Engineer: On 6-carboxy-5,6,7,8-tetrahydropterin synthase from Pseudobdellovibrionaceae, the surface to cover is a β-strand, the helix beside it and some neighbouring loops. It mixes greasy patches with charged side chains. The binder is a 64-residue minibinder.

Target sequence: MDNGSDPRCRRRNKHQMMIVLTYEFSSAHLYHQKTWSTQKNKEVFGKCYTEHGHGHNYKLQLEIEIGDAYPEPALAAIQKTVKPVISKIDHTHLNFDVPYFKDIIPTTENISLYLKDQVVLPAPYQLKLLRLFEMDSIFVELTI

Starting binder: MKKIKMIIRLIPEDSETGEFVDFEKEVPENFRAPVPYRVRGSDGKLYELWHFSAEPGKAKEIKE

Computed backbone of the complex, before any changes:
Amino acid sequence: MDNGSDPRCRRRNKHQMMIVLTYEFSSAHLYHQKTWSTQKNKEVFGKCYTEHGHGHNYKLQLEIEIGDAYPEPALAAIQKTVKPVISKIDHTHLNFDVPYFKDIIPTTENISLYLKDQVVLPAPYQLKLLRLFEMDSIFVELTI
Amino acid sequence: MKKIKMIIRLIPEDSETGEFVDFEKEVPENFRAPVPYRVRGSDGKLYELWHFSAEPGKAKEIKE
């Protein structure tokens, strides 16, 4: 009579842990369609089209699925990946200092999409939501 | 190609209510937004996004 173990264990629902991280950075930009006249750029973009651009204090929120990993090591690994991405654009002029924005207008949508592409998390962590605030009253949210 | 859900939230220029309007769409992962562009908000109105007078990121209603 074997009763060493019963292979039937009740399967419990797994809890997926999420962490939410917030970063801030400041960047300047201008809105310029290179194929438009100066007058048309000024008419359409107004203050966003200036000779030197202007700056914003951006807030970035990331929601990251870490599964059943311990939060402290997960946070450390994630920070090592994300902080360099932020550092590359913090205190920069997006149009002139960041090659990606040479031909892509750095709207809040396009900055959020850039960040989505640049934030490459180590396995098994998954970016699930990215929210970028240009101002308290204006944000773009990407659900991935 | 996978799609991602994009929500833009803002208070439109010259808003009568001062309430947020959401602009929701599904876009491919390689999407890049044209500037400016027109999109229908959560209030059912048509807007041109990134058309500004004083503040970047605002939307202006387009009368249909």

How does the binder sit there?

Analyst: Its first strand pairs with the target strand: the backbones of binder Lys5, Ile7 and Arg9 hydrogen-bond with target Thr143, Glu141 and Phe139. Two binder loops, around residues 32 to 37 and 50 to 54, cover the target's helix and loops. The structures are models, and the direction of every binding change is likewise a computed prediction that no measurement has confirmed.

Engineer: Take Arg32Trp with Val35Leu. Arg32 hydrogen-bonds to target Tyr100, forms a salt bridge with Asp117 and lies against Ile104 and Leu113. Val35 sits on the target's Phe45, Ile105 and Thr107.

Analyst: Predicted affinity falls, so the parent stays. Trp32 only grazes Ile104, Asn110 and Leu113, and Leu35 keeps just Phe45. A neutral ring cannot replace arginine's charge near Asp117, which may contribute, but the two edits can't be separated.

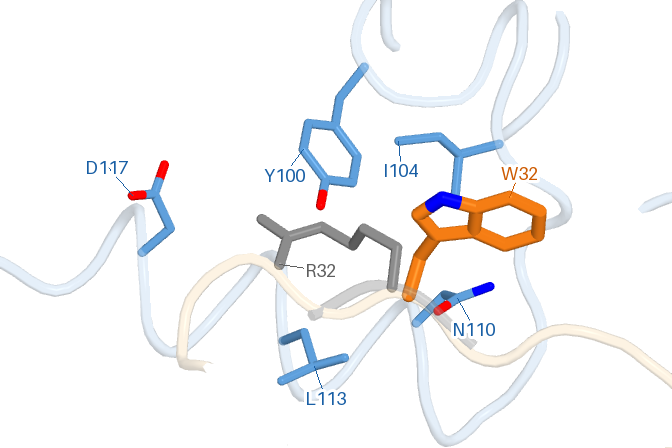
Arg32Trp beside target residues Tyr100, Ile104 and Asp117, with the old side chain gray, the new one orange and the target's residues blue. Only one of the repeated predictions is pictured each time, with dashes for its possible hydrogen bonds; the text goes by what most predictions agree on, which may be fewer bonds.

Engineer: Next, Ile4Gln plus Arg9Phe. Ile4 rests on target Lys116 and Ile144; Arg9 pairs with Phe139 through its backbone and also lies against it.

Analyst: This mutant is predicted to bind much more weakly, and the parent is kept. Gln4 makes only glancing contacts around Lys116 and Leu142, while Phe9 keeps the pairing and adds contact with Glu141. Glutamine is more polar than isoleucine, a plausible handicap on a greasy patch, though either edit could be responsible.

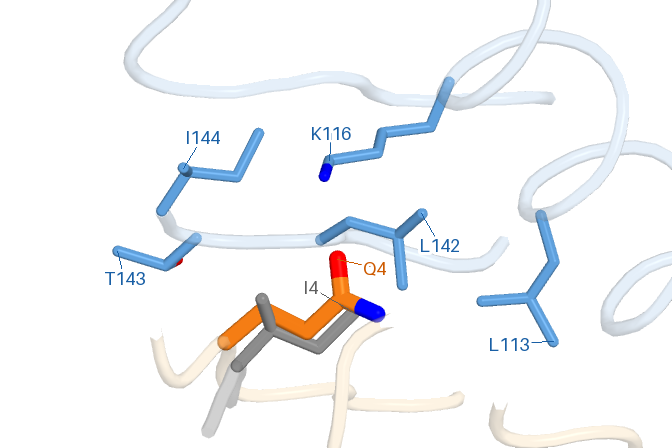
Ile4Gln near target residues Leu113, Lys116, Leu142 and Ile144.

Engineer: Ile4 again, now as Ile4Pro, together with Glu29Arg. Glu29 lightly touches the target's Lys116.

Analyst: It underperforms the parent in silico by a wide margin and is dropped. Pro4 still meets Lys116 but loses Ile144, and Arg29 has no lasting contact. Arginine puts a positive charge near another one, Lys116, which may hurt; the pair doesn't show how much each edit matters.

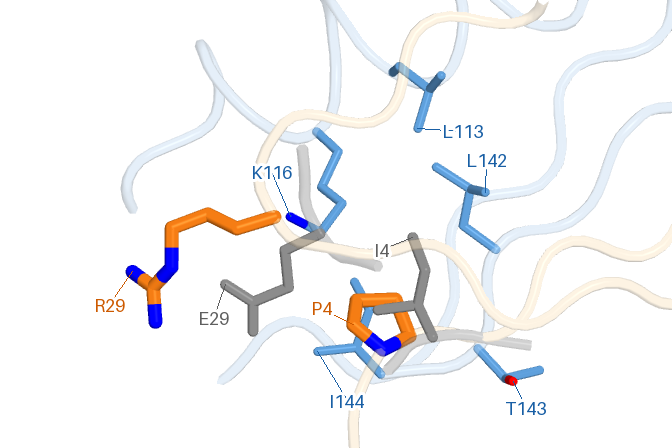
Ile4Pro and Glu29Arg near target residues Lys116, Thr143 and Ile144.

Engineer: What about Tyr37Asn? Tyr37 hydrogen-bonds to target Glu109, on the helix.

Analyst: By the model, it is less likely to bind, and the parent remains. Asn37 makes no stable contact with the target. Its shorter side chain probably fails to replace tyrosine's link to Glu109.

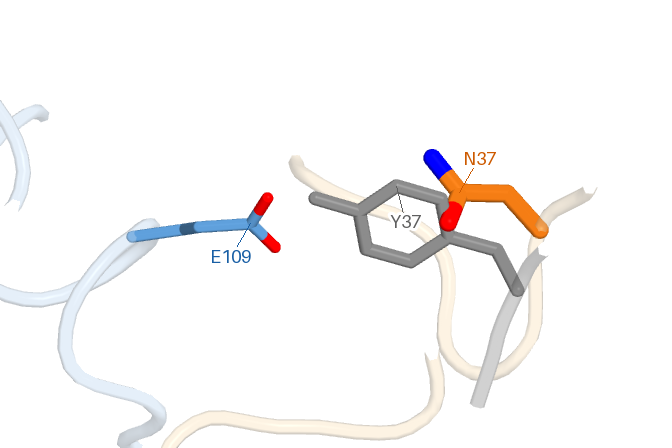
Tyr37Asn facing target residue Glu109.

Engineer: Now Ile8Val with Phe52Ala. Ile8 lies against the target's Glu109 and Val140, Phe52 against Tyr31 and Cys48.

Analyst: Predicted affinity rises, and both edits carry forward into a new parent. Val8 keeps its two neighbours, Ala52 only brushes Tyr31, Cys48 and Glu134, and the binder's Ser53 gains a hydrogen bond to Glu134. Losing a large ring with its contacts doesn't obviously explain a gain, and the edits aren't separated.

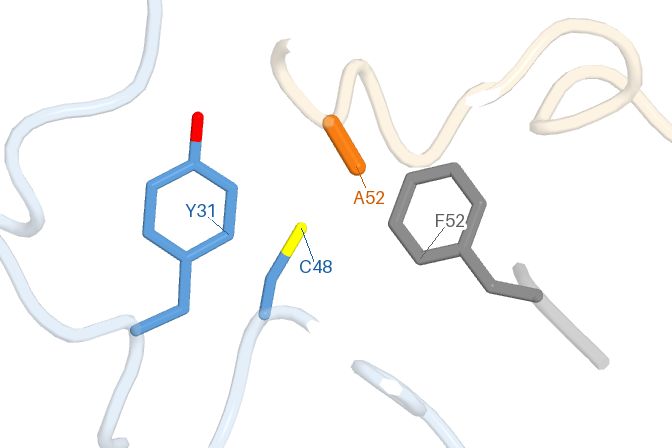
Phe52Ala near target residues Tyr31 and Cys48, with the old binder laid onto the new pose.

Engineer: Ile4Ala tests position 4 alone. In this parent, Ile4 still sits on target Lys116 and Ile144.

Analyst: The edit is predicted to impair binding, and the parent stands. Ala4 does little more than touch Thr143. The smaller side chain likely buries less greasy surface, and with no second edit the drop belongs to position 4.

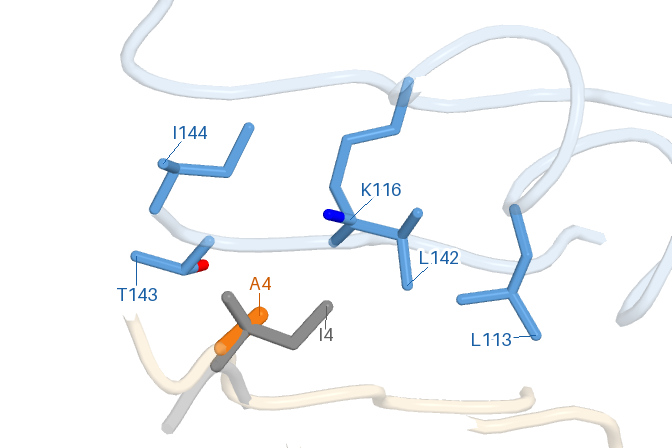
Ile4Ala near target residues Lys116, Thr143 and Ile144.

Engineer: Consider Trp50Lys. Trp50 currently lies against the target's Val44.

Analyst: This mutant outperforms the parent in silico and replaces it. Lys50's side chain hydrogen-bonds to the backbone of Val44. A flexible, polar chain may suit this spot better than a bulky ring, and here the single edit earns the credit.

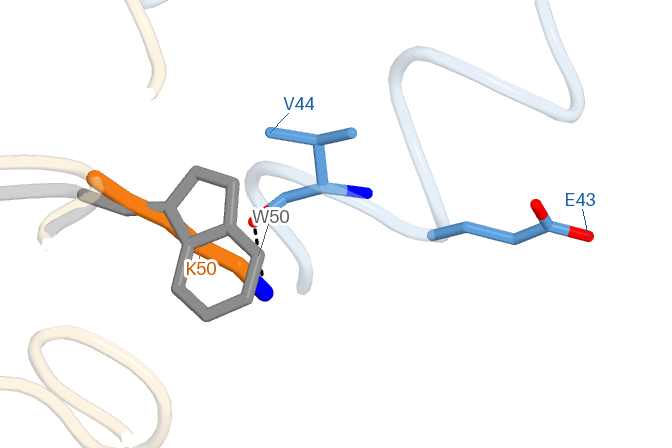
Trp50Lys near target residues Glu43 and Val44.

Engineer: Arg9Leu, then, on its own. Arg9 pairs with the target's Phe139 and rests against it.

Analyst: Predicted binding weakens greatly, so the parent is retained. Leu9 keeps both the backbone pairing and the contact with Phe139, while the binder's Lys5 loses its contact with Thr143. That small change doesn't account for so large a fall. Losing arginine's charge is a possible factor, but no contact shows it.

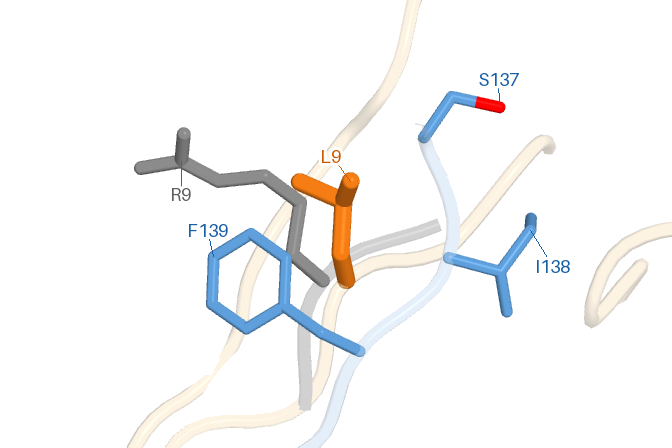
Arg9Leu near target residues Ser137, Ile138 and Phe139.

Engineer: Ile7Leu comes with Tyr37Ile. Ile7 pairs with target Glu141 through its backbone; Tyr37 hydrogen-bonds to Glu109 and lies against it.

Analyst: It is far less likely to bind, by the model, and goes no further. Leu7 keeps the pairing and reaches Phe139, but Ile37 has no steady partner. Isoleucine cannot make tyrosine's side-chain hydrogen bond, which fits the earlier asparagine result, though Ile7Leu may share the blame.

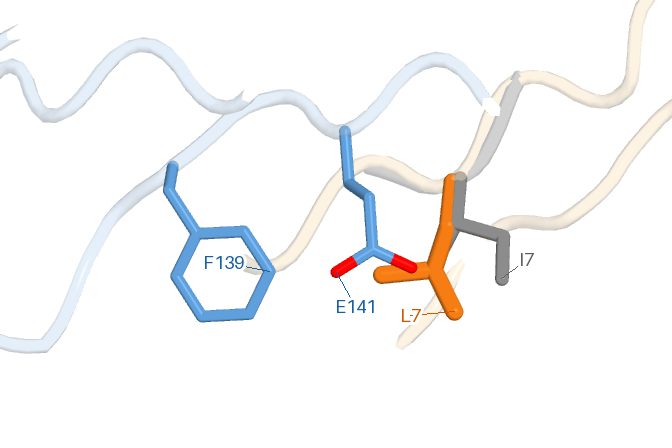
Ile7Leu near target residues Phe139 and Glu141.

Engineer: His51Gly removes a side chain that rests on the target's Tyr31 and Thr107.

Analyst: Predicted affinity hardly moves, and the parent is kept. Gly51 only skims Thr107 and Glu109, while the binder's Ala54 gains contact with Met135. The imidazole ring seems to add little here, in the model.

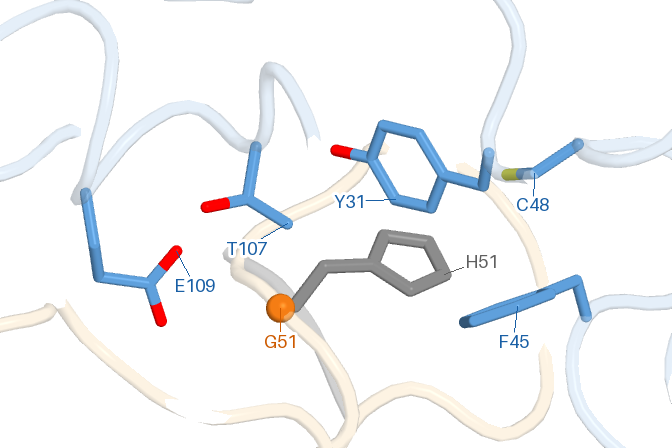
His51Gly near target residues Tyr31, Thr107 and Glu109.

Engineer: With Ala54Phe, the old residue's backbone hydrogen-bonds to the target's Glu134.

Analyst: The mutant is predicted to bind more weakly than the parent, which stays. Phe54 keeps that backbone bond and lies against His56 and Met135, yet the added contacts bring no predicted benefit. The ring's bulk may be a poor fit; Glu55 of the binder also loses Cys48.

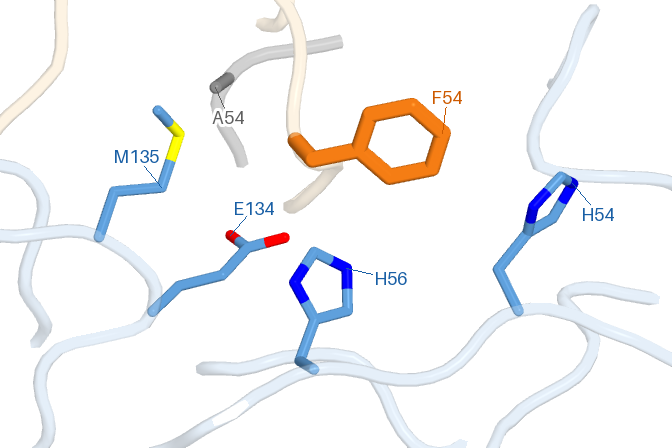
Ala54Phe near target residues His56, Glu134 and Met135, with the old binder laid onto the new pose.

Engineer: Arg32Gln isolates position 32. Arg32 again bonds to target Tyr100 and Asp117 and touches Ile104 and Leu113.

Analyst: In silico it underperforms, leaving the parent in place. Gln32 retains only Ile104. Glutamine is polar but uncharged, so losing the salt bridge with Asp117 is a likely cost.

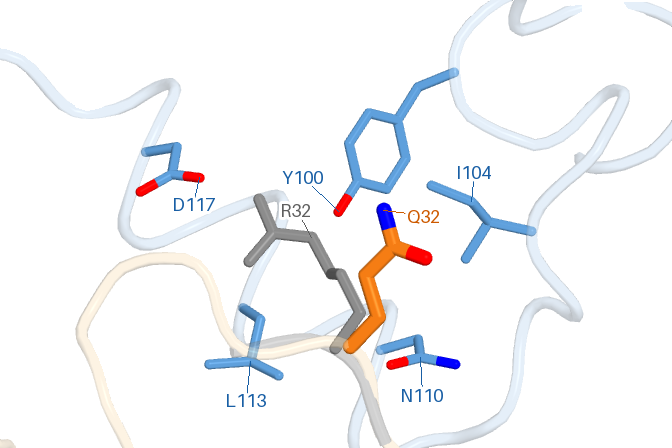
Arg32Gln near target residues Tyr100, Ile104, Leu113 and Asp117.

Engineer: Val35Ala does the same for position 35, where valine touches target Phe45 and Ile105.

Analyst: Predicted to impair binding, it is set aside. Ala35 holds Phe45 but loses Ile105, and contacts gained by the binder's Met6, Val8 and Ser53 don't offset the change. Less greasy surface is the probable reason.

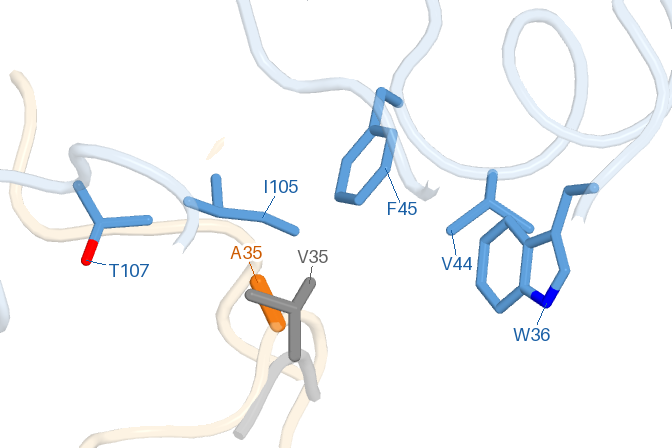
Val35Ala near target residues Phe45, Ile105 and Thr107.

Engineer: Phe20Leu is paired with Lys58Ser. Phe20 lies on the target's Ser137; Lys58 has no steady contact.

Analyst: This one is predicted to bind more tightly, and both edits enter the new parent. Leu20 still covers Ser137, and Ser58 remains without a partner. Elsewhere on the binder, Leu10 meets Ile138, Phe31 meets Leu113 and Ala52 meets Thr108. Those contacts may help, but the gain can't be assigned to either edit.

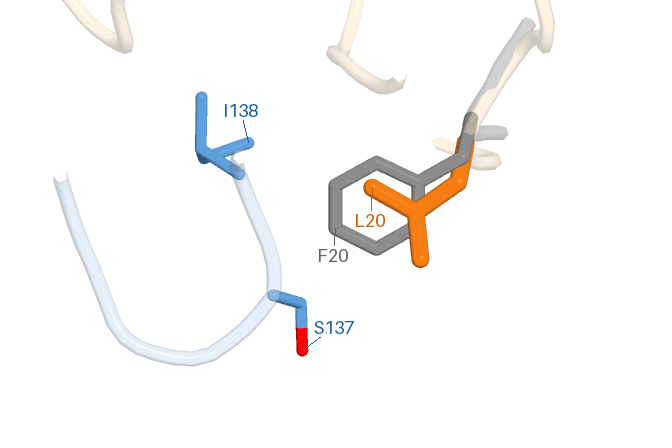
Phe20Leu near target residues Ser137 and Ile138.

Engineer: Arg32Phe joins Val35Thr. In this parent Arg32 rests on the target's Ile104, and Val35 on Phe45 and Ile105.

Analyst: Predicted affinity drops, and the parent holds. Phe32 merely grazes Asn110 and Leu113; Thr35 has only light contact with Ile105 and Thr107. Threonine is more polar than valine, which may suit this greasy pocket less, but the effects remain joined.

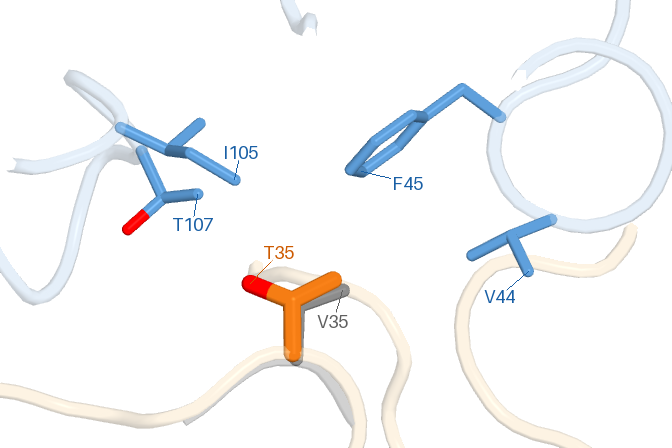
Val35Thr near target residues Phe45, Ile105 and Thr107.

Engineer: Lys5Ile goes with Ala54His. Lys5 pairs with target Thr143 and touches it; Ala54 bonds to Glu134 by its backbone and lies against Met135.

Analyst: The model sees practically no difference, so the parent is unchanged. Ile5 keeps the pairing but not the side-chain contact, while His54 adds a hydrogen bond to Glu134. A loss and a gain might cancel, though the pair can't prove it.

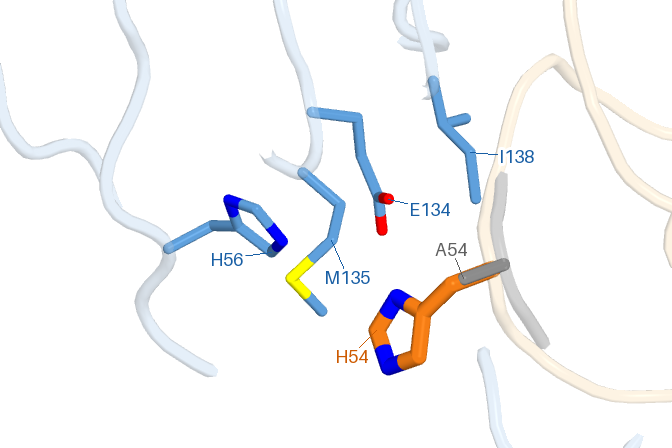
Ala54His near target residues His56, Glu134 and Met135.

Engineer: And Ala52Met with Ala54Lys? Ala52 touches the target's Thr108 and bonds by its backbone to Thr108 and Glu109; Ala54 is as before.

Analyst: Binding is predicted to weaken, and the parent remains. Met52 reaches Thr108, Ile138 and Phe139 but loses both backbone bonds; Lys54 keeps Met135 but loses its backbone bond to Glu134. Larger side chains may disturb this close-fitting loop, with the blame unassigned.

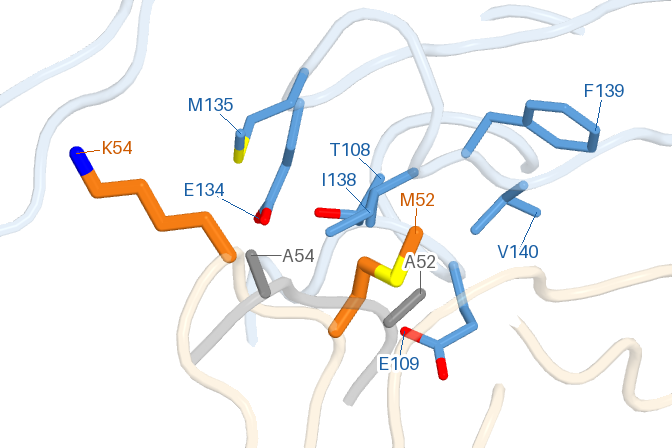
Ala52Met and Ala54Lys near target residues Thr108, Glu109, Glu134 and Ile138.

Engineer: Which design finishes best?

Analyst: The parent carrying Ile8Val, Phe52Ala, Trp50Lys, Phe20Leu and Lys58Ser. It is predicted to bind far more tightly than the starting design.

Best design: MKKIKMIVRLIPEDSETGELVDFEKEVPENFRAPVPYRVRGSDGKLYELKHASAEPGSAKEIKE

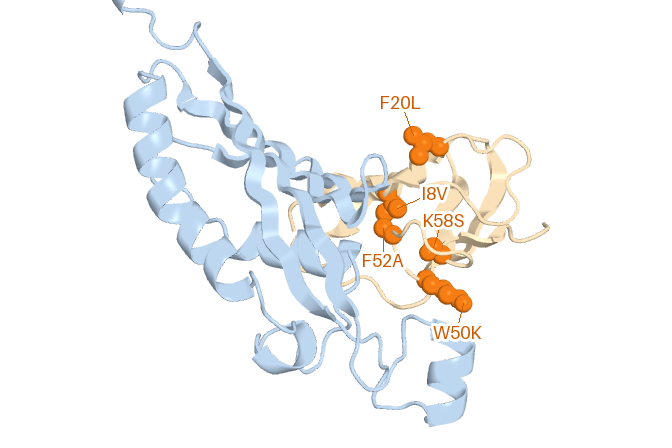
The whole complex, target pale blue and binder pale orange, with side chains that differ from the start as orange spheres.

Engineer: So what does this target want from a binder?

Analyst: The predictions favor a strand that pairs with target residues 139 to 143, with a bulky greasy side chain at position 4: alanine alone costs predicted affinity, and glutamine and proline do badly in combinations. Keep arginine at 9, since leucine alone is predicted to be very costly, for reasons the contacts leave open.

Against the helix and nearby loops, they favor arginine at 32, tyrosine at 37 to reach Glu109, and valine at 35 against Phe45 and Ile105. Glutamine at 32, asparagine at 37 and alanine at 35 each lower predicted affinity alone.

In the loop from 50 to 54, lysine suits position 50, and 51 tolerates glycine. Alanine looks suitable at 52, though its evidence comes from paired edits. At 54, avoid phenylalanine; histidine looks tolerable, and lysine is doubtful, both judged only in pairs. Leucine at 20 is favored only as part of its pair. More contact alone is a poor guide: Phe54 gains neighbours and still loses predicted affinity.